The starting design was a 118-residue nanobody directed at a universal stress protein from Alphaproteobacteria. The structures and binding effects described here, however plausible, were computed and not measured.

Target sequence: MTDVVKKVYDTEDDNQRIFLVVVDNSEEMLVALRFACMRAKSLGGRVALFRDIEPSDYHHWAAVSDLMQQEAREAAEERLNELAQEVVELSGQIPALYIRAGPIEEELIALINEEPTISVLVLAASASKDGPGPLVSHLIGKGTNSCRIPITIVPGNLSASQIDALA

Starting nanobody: QVQLQESGGGLVQAGGSLRLSCAASAALSRFLAYGWYRQAPGKERAAAAAAYPGGGGVAADSVKGRFTISRDNAKNTVYLQMNSLKPEDTAVYYCAATGFRRPNKDYWGQGTQVTVSS

In silico complex, binder last:
């Protein structure tokens, strides 16, 4: 497996694996986050966090639209910083943070294509009876030729100890 | 291409303070994040404290409230103020920055030793 000598030369090493987590308001997102952090810690990789800002198309005046977008971006930055604190605690590495505006499915794939260093997408499936969640469903169904990296889908109801044992 | 140079380490008694400096050869706005990692004897290197250029930052729980990161953008310099130092803070401290266009590439300083005696 991995050569331990490589860690001795990490000062200029740019081979870190990037585990991308999509940040939303779901409970299962925290499961995906923990899984990504534990994998990154185990493999010497980095977590990247992605937050999408929903588009708003009801703008009668540009000043009102700009204020609403600024407030949404500020809220996203605050949320990402809270989660970045957790990433540091769990993984020991500082995460990369990404904020995009637009439809989440399109913006997620665009980010993955634009940032070739992103190597794994980590998602959690909702344990809800209504299915695994709209993003997971979309990627399994319609995302086939547009996603260039592996997608890891973890059950959204795993406990912290279960995640740590599997990661 | 980017160079980071640390200074300010040394020997200090428990309860004391030190300020580390890190001068970068490029503008701090070119990074996704910058700050300090540390590696204690026998431990893996881990983030101690870091900041994002747009605002916000992180700090390990073990140093939260005691370590404060700040910057001087005109001098391309990042500072780590370390207060209430404990023997477990003994480590080599590395200034690090993550490149904006390549988030899997970190730039590292050579490290500065901080030793906290009890």
């Amino acid at each position: 497996m991995t050569d331990v000598v490589k860690k001795v030369y990490d000062t200029e090493d740019d081979n870190q694996r990037i585990f991308l987590v999509v940040v939303d308001n779901s409970e299962e997102m925290l499961v995906a986050l923990r899984f990504a952090c534990m994998r990154a810690k185990s493999l010497g990789g980095r977590v990247a966090l992605f937050r999408d800002i929903e588009p708003s198309d009801y703008h009668h005046w540009a000043a009102v639209s700009d204020l609403m977008q600024q407030e949404a971006r500020e809220a996203a930055e605050e949320r990402l910083n809270e989660l970045a604190q957790e990433v540091v605690e769990l993984s020991g590495q500082i995460p990369a943070l990404y904020i995009r505006a637009g439809p989440i499915e399109e913006e997620l794939i665009a980010l993955i294509n634009e940032e070739p260093t992103i190597s794994v997408l980590v998602l959690a499936a909702s344990a809800s009876k209504d299915g695994p969640g709209p993003l997971v469903s979309h990627l399994i169904g319609k995302g086939t030729n547009s996603c260039r990296i592996p997608i890891t889908i973890v059950p959204g109801n795993l406990s912290a100890s279960q995640i740590d044992a599997l990661a | 291409q980017v160079q980071l140079q640390e200074s300010g380490g040394g020997l200090v008694q428990a309860g004391g303070s030190l300020r580390l400096s890190c001068a970068a050869s490029a503008a701090l706005s070119r990074f996704l994040a910058y700050g300090w990692y540390r590696q204690a004897p026998g431990k893996e290197r881990a983030a101690a404290a870091a900041a994002y250029p747009g605002g916000g930052g992180v700090a390990a729980d073990s140093v939260k409230g005691r370590f404060t990161i700040s910057r001087d953008n005109a001098k391309n310099t990042v500072y780590l103020q370390m207060n209430s130092l404990k023997p477990e803070d003994t480590a080599v401290y590395y200034c690090a920055a993550t490149g904006f266009r390549r988030p899997n590439k970190d730039y590292w300083g050579q490290g500065t030793q901080v030793t906290v005696s009890s």

Numbering runs sequentially along each chain, without an antibody scheme. The nanobody's framework and CDR2 gathered around target Ile94, which met binder Tyr37, Ala47, Ala50 and Tyr52. Binder residues 57 to 61 followed the target helix from Asn81 to Glu89. In CDR3, Asn104 lay against target Gln16, Ile18 and Thr117, and Asp106 formed a salt bridge with target Arg46. Each variant was compared with its parent, the best design up to that point.

The first variant swapped Tyr52 to Asp and Thr98 to Arg. Tyr52 had rested against target Ile94 and Leu97 and hydrogen-bonded to the backbone of target Pro95, while Thr98 grazed target Arg46. Modelled with the target, the variant appeared a far weaker binder and was dropped. It could not be placed reliably, but either charge may have been unwelcome: Asp beside a hydrophobic patch, or Arg beside another arginine.

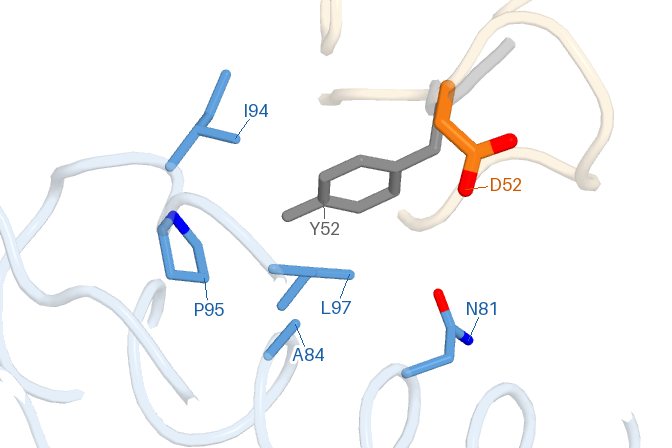
Tyr52 to Asp, overlaid on the parent's pose near target Ile94, Pro95 and Leu97, with the old side chain gray, the new one orange and target residues blue. The close-ups each come from a single predicted structure, whose polar contacts are dashed; the text counts only contacts that most of the models share.

Next came Ala59 to Pro and Asp106 to Glu. The backbone of Ala59 had hydrogen-bonded to target Gln85, and Asp106 had paired with target Arg46. Applied to the parent, the swaps were predicted to disfavor binding strongly. No dependable pose emerged. Proline lacks an amide hydrogen and may have broken the backbone bond, although the longer acid could also have contributed.

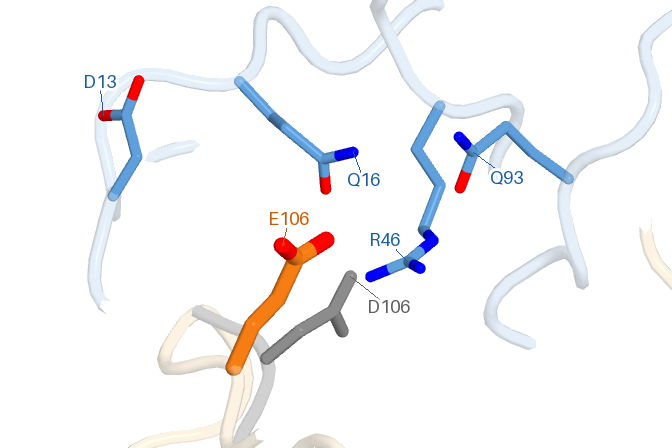
Asp106 to Glu, overlaid on the parent's pose near target Gln16 and Arg46.

Arg101 to Asp was then paired with Lys105 to Arg. The original residues only brushed target Glu115 and Asp14, respectively. Given these swaps, the variant was expected to roughly equal the parent in binding, and it was not kept. Asp101 found no lasting partner, and Arg105 skimmed target Glu12 and Asp14. Both positions seemed peripheral in this pose.

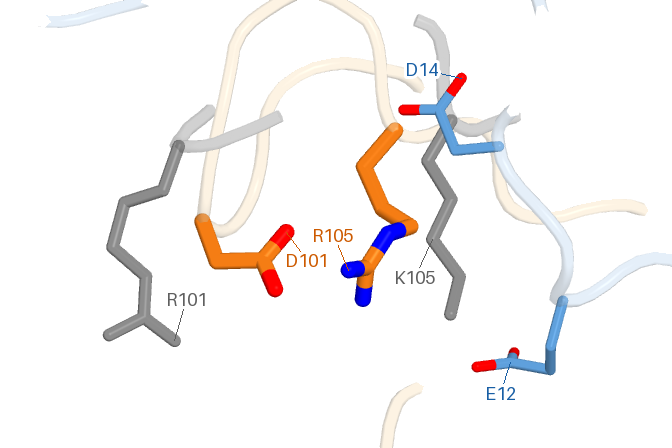
Lys105 to Arg and Arg101 to Asp, with target Glu12 and Asp14.

Another variant combined Gly57 to Thr with Pro103 to Ser. Both old residues had made backbone hydrogen bonds, Gly57 to target Asn81 and Pro103 to target Arg46. The predicted grip was far tighter than before, and this variant became the parent. Thr57 kept its bond, whereas Ser103 merely grazed target Glu115. Elsewhere, Leu32 reached target Tyr98 and Asn104 hydrogen-bonded to target Thr117, though Tyr52 left target Ile94. Replacing glycine may have steadied CDR2, and removing proline may have let CDR3 resettle, but the effects were not separated.

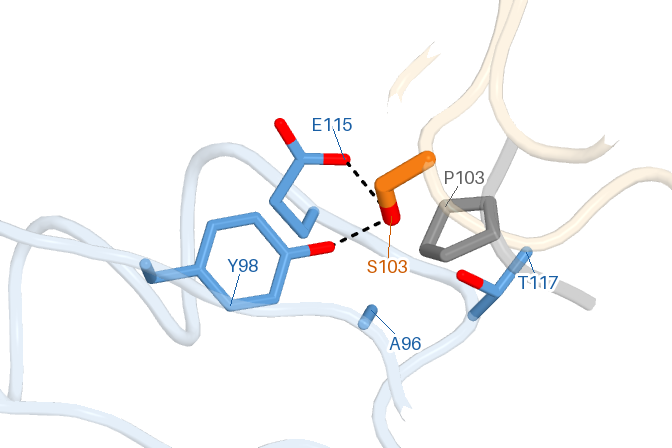
Pro103 to Ser, with target Tyr98, Glu115 and Thr117.

On this parent, Asn104 to Leu accompanied Lys105 to Arg. Asn104 had touched target Ile18 and hydrogen-bonded to target Thr117, and Lys105 now lay against target Asp13. The binder bearing both was computed to engage the target far more tightly and was carried forward. Leu104 settled against target Ile18 and Ala96, bonding to target Thr117 through its backbone, while Arg105 formed a salt bridge with target Asp14. Leucine plausibly suited the nonpolar surface better than an amide, and arginine complemented the acidic loop.

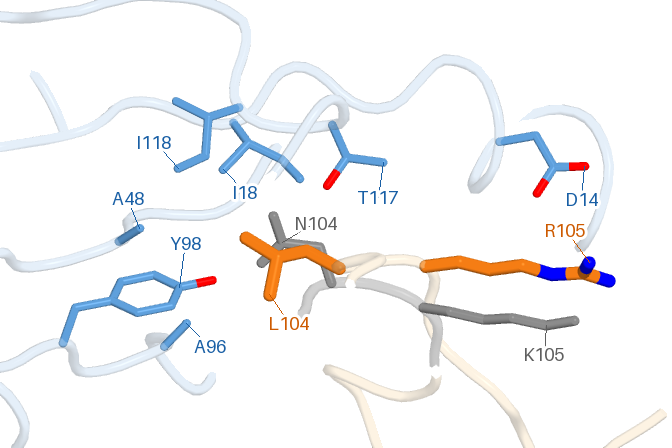
Asn104 to Leu and Lys105 to Arg, with target Asp14, Ile18, Ala96 and Thr117.

The following variant swapped Ala33 to Leu and Tyr52 to Trp. Ala33 had lightly touched target Ile94 and Pro95, and Tyr52 still held target Leu97 and the Pro95 backbone. In the modelled complex it seemed a much weaker binder, so the parent stayed. Its position was too uncertain to assign contacts. Enlarging both side chains may have crowded the same patch, and tryptophan also lacks the tyrosine hydroxyl.

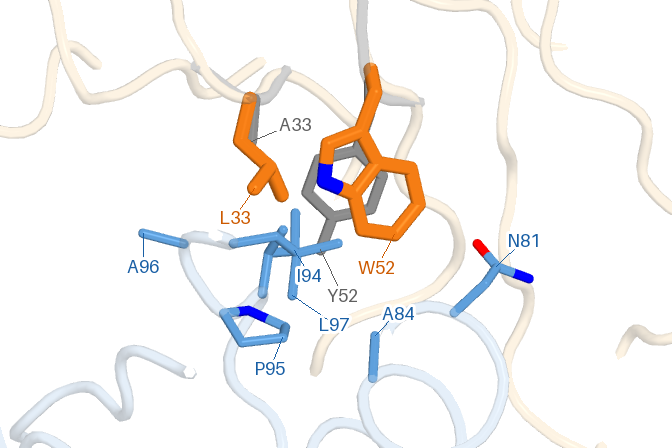
Tyr52 to Trp and Ala33 to Leu, overlaid on the parent's pose near target Ile94, Pro95 and Leu97.

Tyr52 to His was tested with Thr98 to Ile. Tyr52 had the same partners as before, and Thr98 leaned against target Arg46. These swaps were predicted to disfavor binding heavily and were discarded. Both new residues preserved the old contacts, although Ala47 lost touch with target Ile94, so the contacts did not explain the size of the drop. Tyrosine's particular size and reach may matter, since Asp, Trp and His all fared badly there, albeit always alongside another swap.

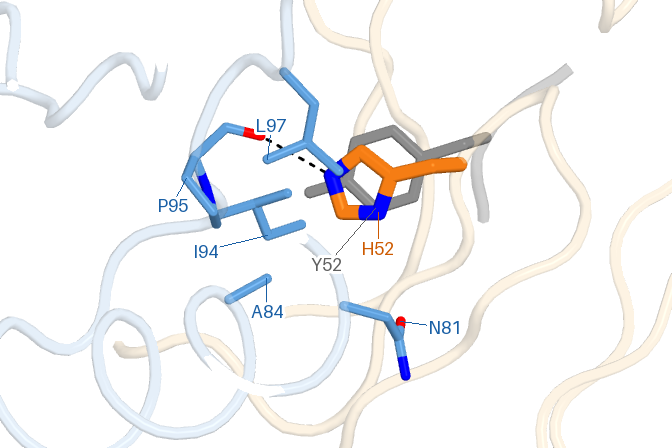
Tyr52 to His, with target Ile94, Pro95 and Leu97.

Thr57 to Leu was next combined with Ser103 to Pro. The Thr57 backbone had bonded to target Asn81, and Ser103 had brushed target Glu115 and Thr117. The variant was expected to bind about as well as the parent, which was retained. Leu57 kept the bond, consistent with a contact that needs no particular side chain. Pro103 met target Pro116, and the Leu104 backbone bonded to target Glu115, but Tyr37 lost a hydrogen bond to target Gln93. Gains and losses may have cancelled.

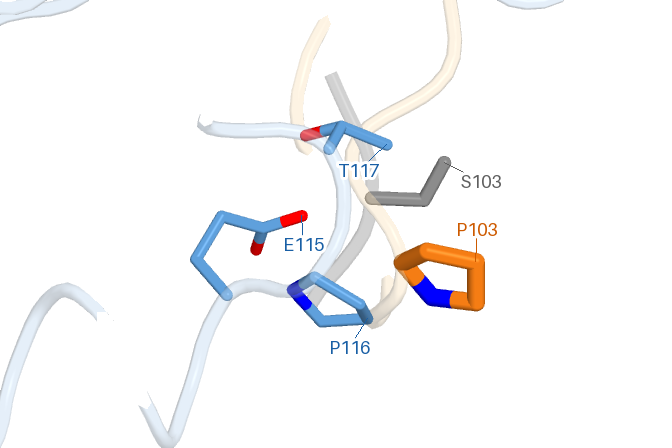
Ser103 to Pro, with target Glu115, Pro116 and Thr117.

Ser103 to Pro was also tried with Tyr34 to Val. Ser103 had the same light contacts, and Tyr34 had no consistent target partner. The modelled grip was tighter than before, and both swaps entered the parent. Pro103 again met target Pro116, with similar changes around it, and Ala47 also reached target Gln93. Val34 made no steady contact either. Because the proline had brought no net gain alongside Leu57, either Val34 helped indirectly or Leu57 had masked a benefit.

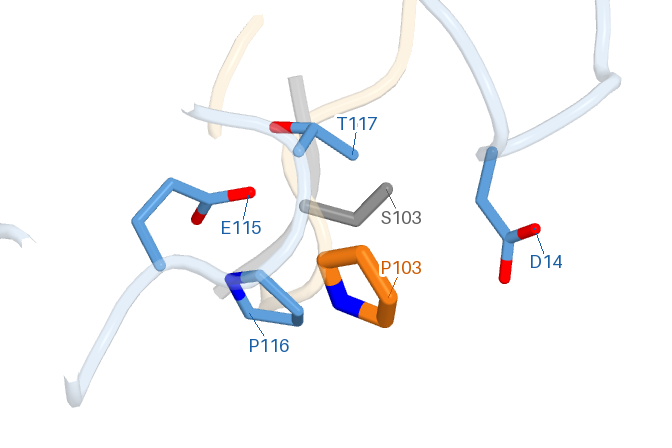
Ser103 to Pro, with target Asp14, Glu115, Pro116 and Thr117.

The next swaps were Thr57 to Ile and Val58 to Ala. Thr57 had bonded through its backbone to target Asn81, and Val58 had rested on target Ala84 and Gln85. This binder was predicted to engage the target about as tightly as the parent and was not adopted. Ile57 only skimmed target Asn81 and Gln85, while Ala58 kept valine's partners. This part of the helix apparently asked for little side-chain bulk.

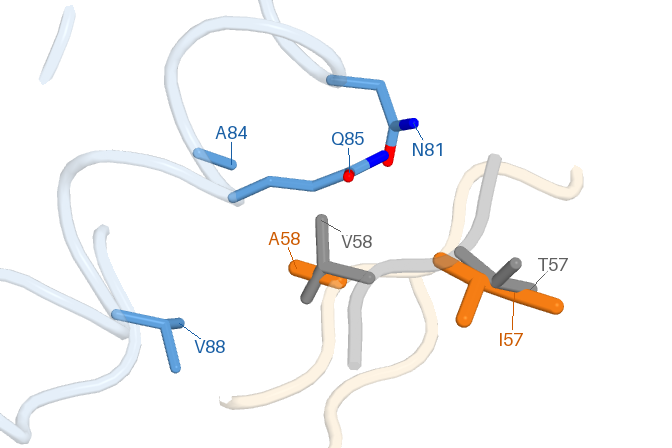
Val58 to Ala and Thr57 to Ile, with target Asn81, Ala84, Gln85 and Val88.

Gly54 to Asp was then joined with Pro103 to Glu. Gly54 had grazed target Glu77, and Pro103 had lain against target Pro116. In the model the variant looked a weaker binder, leaving the parent in place. Asp54 hydrogen-bonded to target Asn81 but sat close to the like-charged Glu77, and Thr57 lost its bond to that asparagine. Glu103 found no stable partner, and Leu104 left target Glu115. Charge repulsion and loss of the proline contact were both plausible causes.

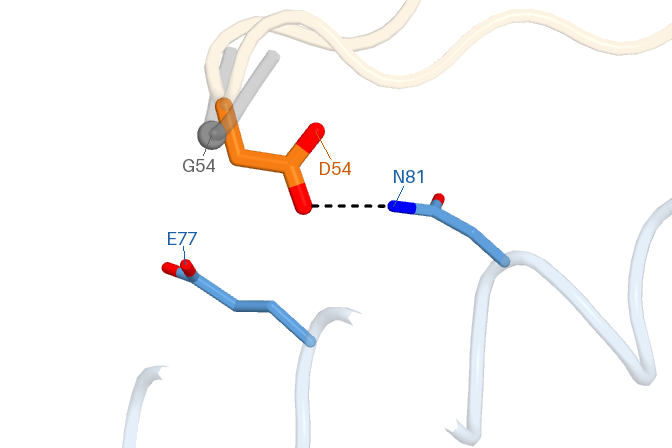
Gly54 to Asp, with target Glu77 and Asn81.

A further variant swapped Leu32 to Phe and Leu104 to Tyr. Leu32 had touched target Tyr98, while Leu104 had contacted target Ile18 and bonded through its backbone to target Glu115. The pair was computed to disfavor binding and was rejected. Phe32 shifted to target Ala96, and Tyr104 still touched target Glu115 but lost both the bond and Ile18. Binder Arg102 and Pro103 also lost packing with target Glu114 and Pro116, suggesting that the larger rings displaced CDR3.

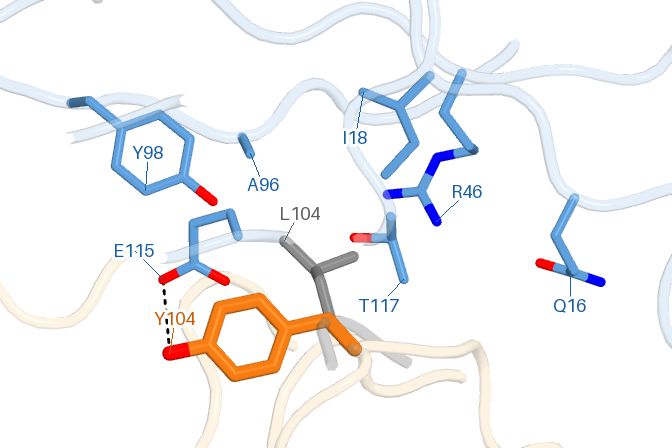
Leu104 to Tyr, with target Ile18, Ala96, Tyr98 and Glu115.

Val58 to Ile came with Arg105 to Lys. Val58 had met target Ala84 and Gln85, and Arg105 now formed its salt bridge with target Glu12. The variant was expected to roughly match the parent in binding, so neither swap was kept. Ile58 extended to target Val88, while Lys105 gave up the bridge and only brushed target Asn15. The changes may have offset each other, or both may have mattered little.

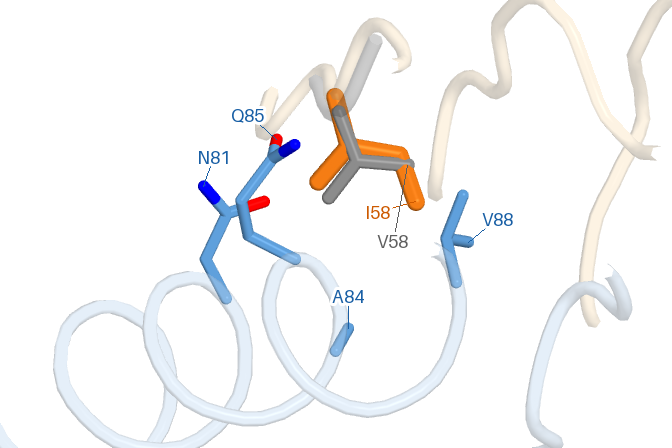
Val58 to Ile, with target Ala84, Gln85 and Val88.

Thr57 to Ile was also paired with Arg102 to Pro. Thr57 had held its backbone bond to target Asn81, and Arg102 had formed a salt bridge with target Glu114. The predicted grip was essentially no tighter or looser, and the parent remained. Ile57 kept the bond this time, Pro102 lay against target Glu114 and Glu115, and Val58 reached target Val88. The salt bridge thus seemed replaceable by packing.

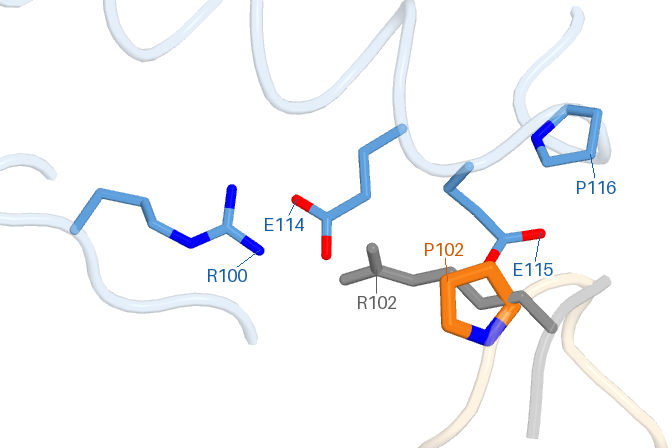
Arg102 to Pro, with target Glu114, Glu115 and Pro116.

Leu104 to Lys was combined with Asp106 to Glu. Leu104 had contacted target Ile18 and Glu115, and Asp106 had paired with target Arg46. The binder bearing these swaps was modelled as engaging the target less tightly and was set aside. Glu106 kept the salt bridge, but Lys104 made no lasting contact, and Arg102 and Pro103 again lost their packing. A charge at the nonpolar site was the likelier cause, although neither swap was tested alone.

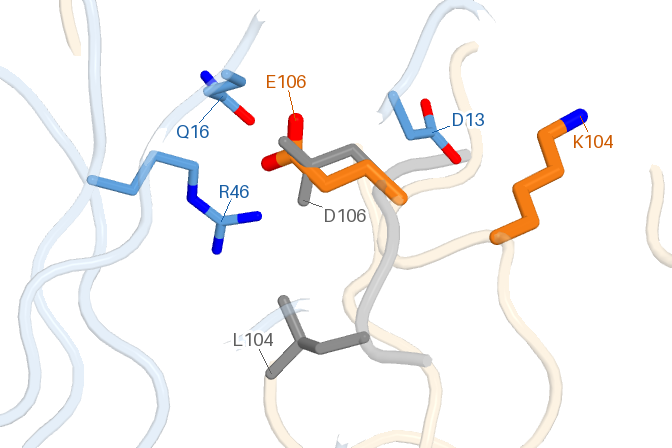
Leu104 to Lys and Asp106 to Glu, with the parent overlaid on the variant's pose near target Asp13, Gln16 and Arg46.

The best design overall was the variant that introduced Val34 and restored Pro103. It differed from the start by Tyr34 to Val, Gly57 to Thr, Asn104 to Leu and Lys105 to Arg, and it was predicted to bind far better, with a confidently modelled interface.

Final nanobody: QVQLQESGGGLVQAGGSLRLSCAASAALSRFLAVGWYRQAPGKERAAAAAAYPGGGTVAADSVKGRFTISRDNAKNTVYLQMNSLKPEDTAVYYCAATGFRRPLRDYWGQGTQVTVSS

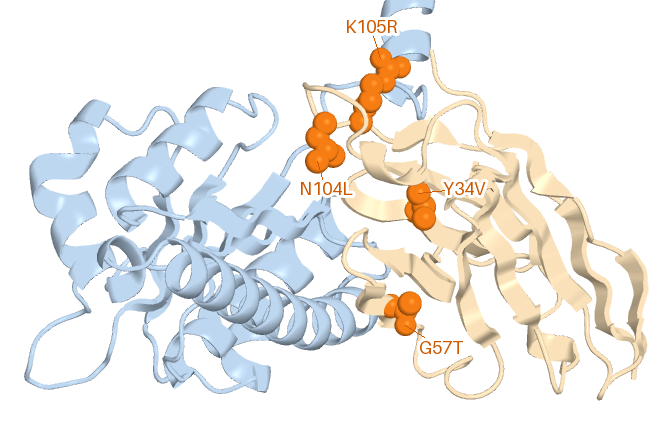
The final complex, with the target pale blue, the binder pale orange and side chains that differ from the start as orange spheres.

Taken together, the predictions favored a binder that covers the target's hydrophobic stretch from Ile94 to Tyr98 with Tyr37, Tyr52 and Leu32, alongside small alanines at 47 and 50. Along the target helix, they favored backbone hydrogen bonds from binder positions 57 and 59, with latitude for Thr, Leu or Ile at 57 and Ala, Val or Ile at 58. In CDR3, they favored leucine at 104 against target Ile18, proline at 103 against target Pro116, and aspartate at 106 facing target Arg46. Arginines at 102 and 105 complemented acidic target residues but appeared replaceable.

Since every swap was made in a pair, the cautions remain inferences. The predictions argued against replacing Tyr52, putting proline at 59, adding bulk at 32 or 33, placing an aromatic or charged side chain at 104, and introducing acids at 54 or 103, where the target is itself acidic.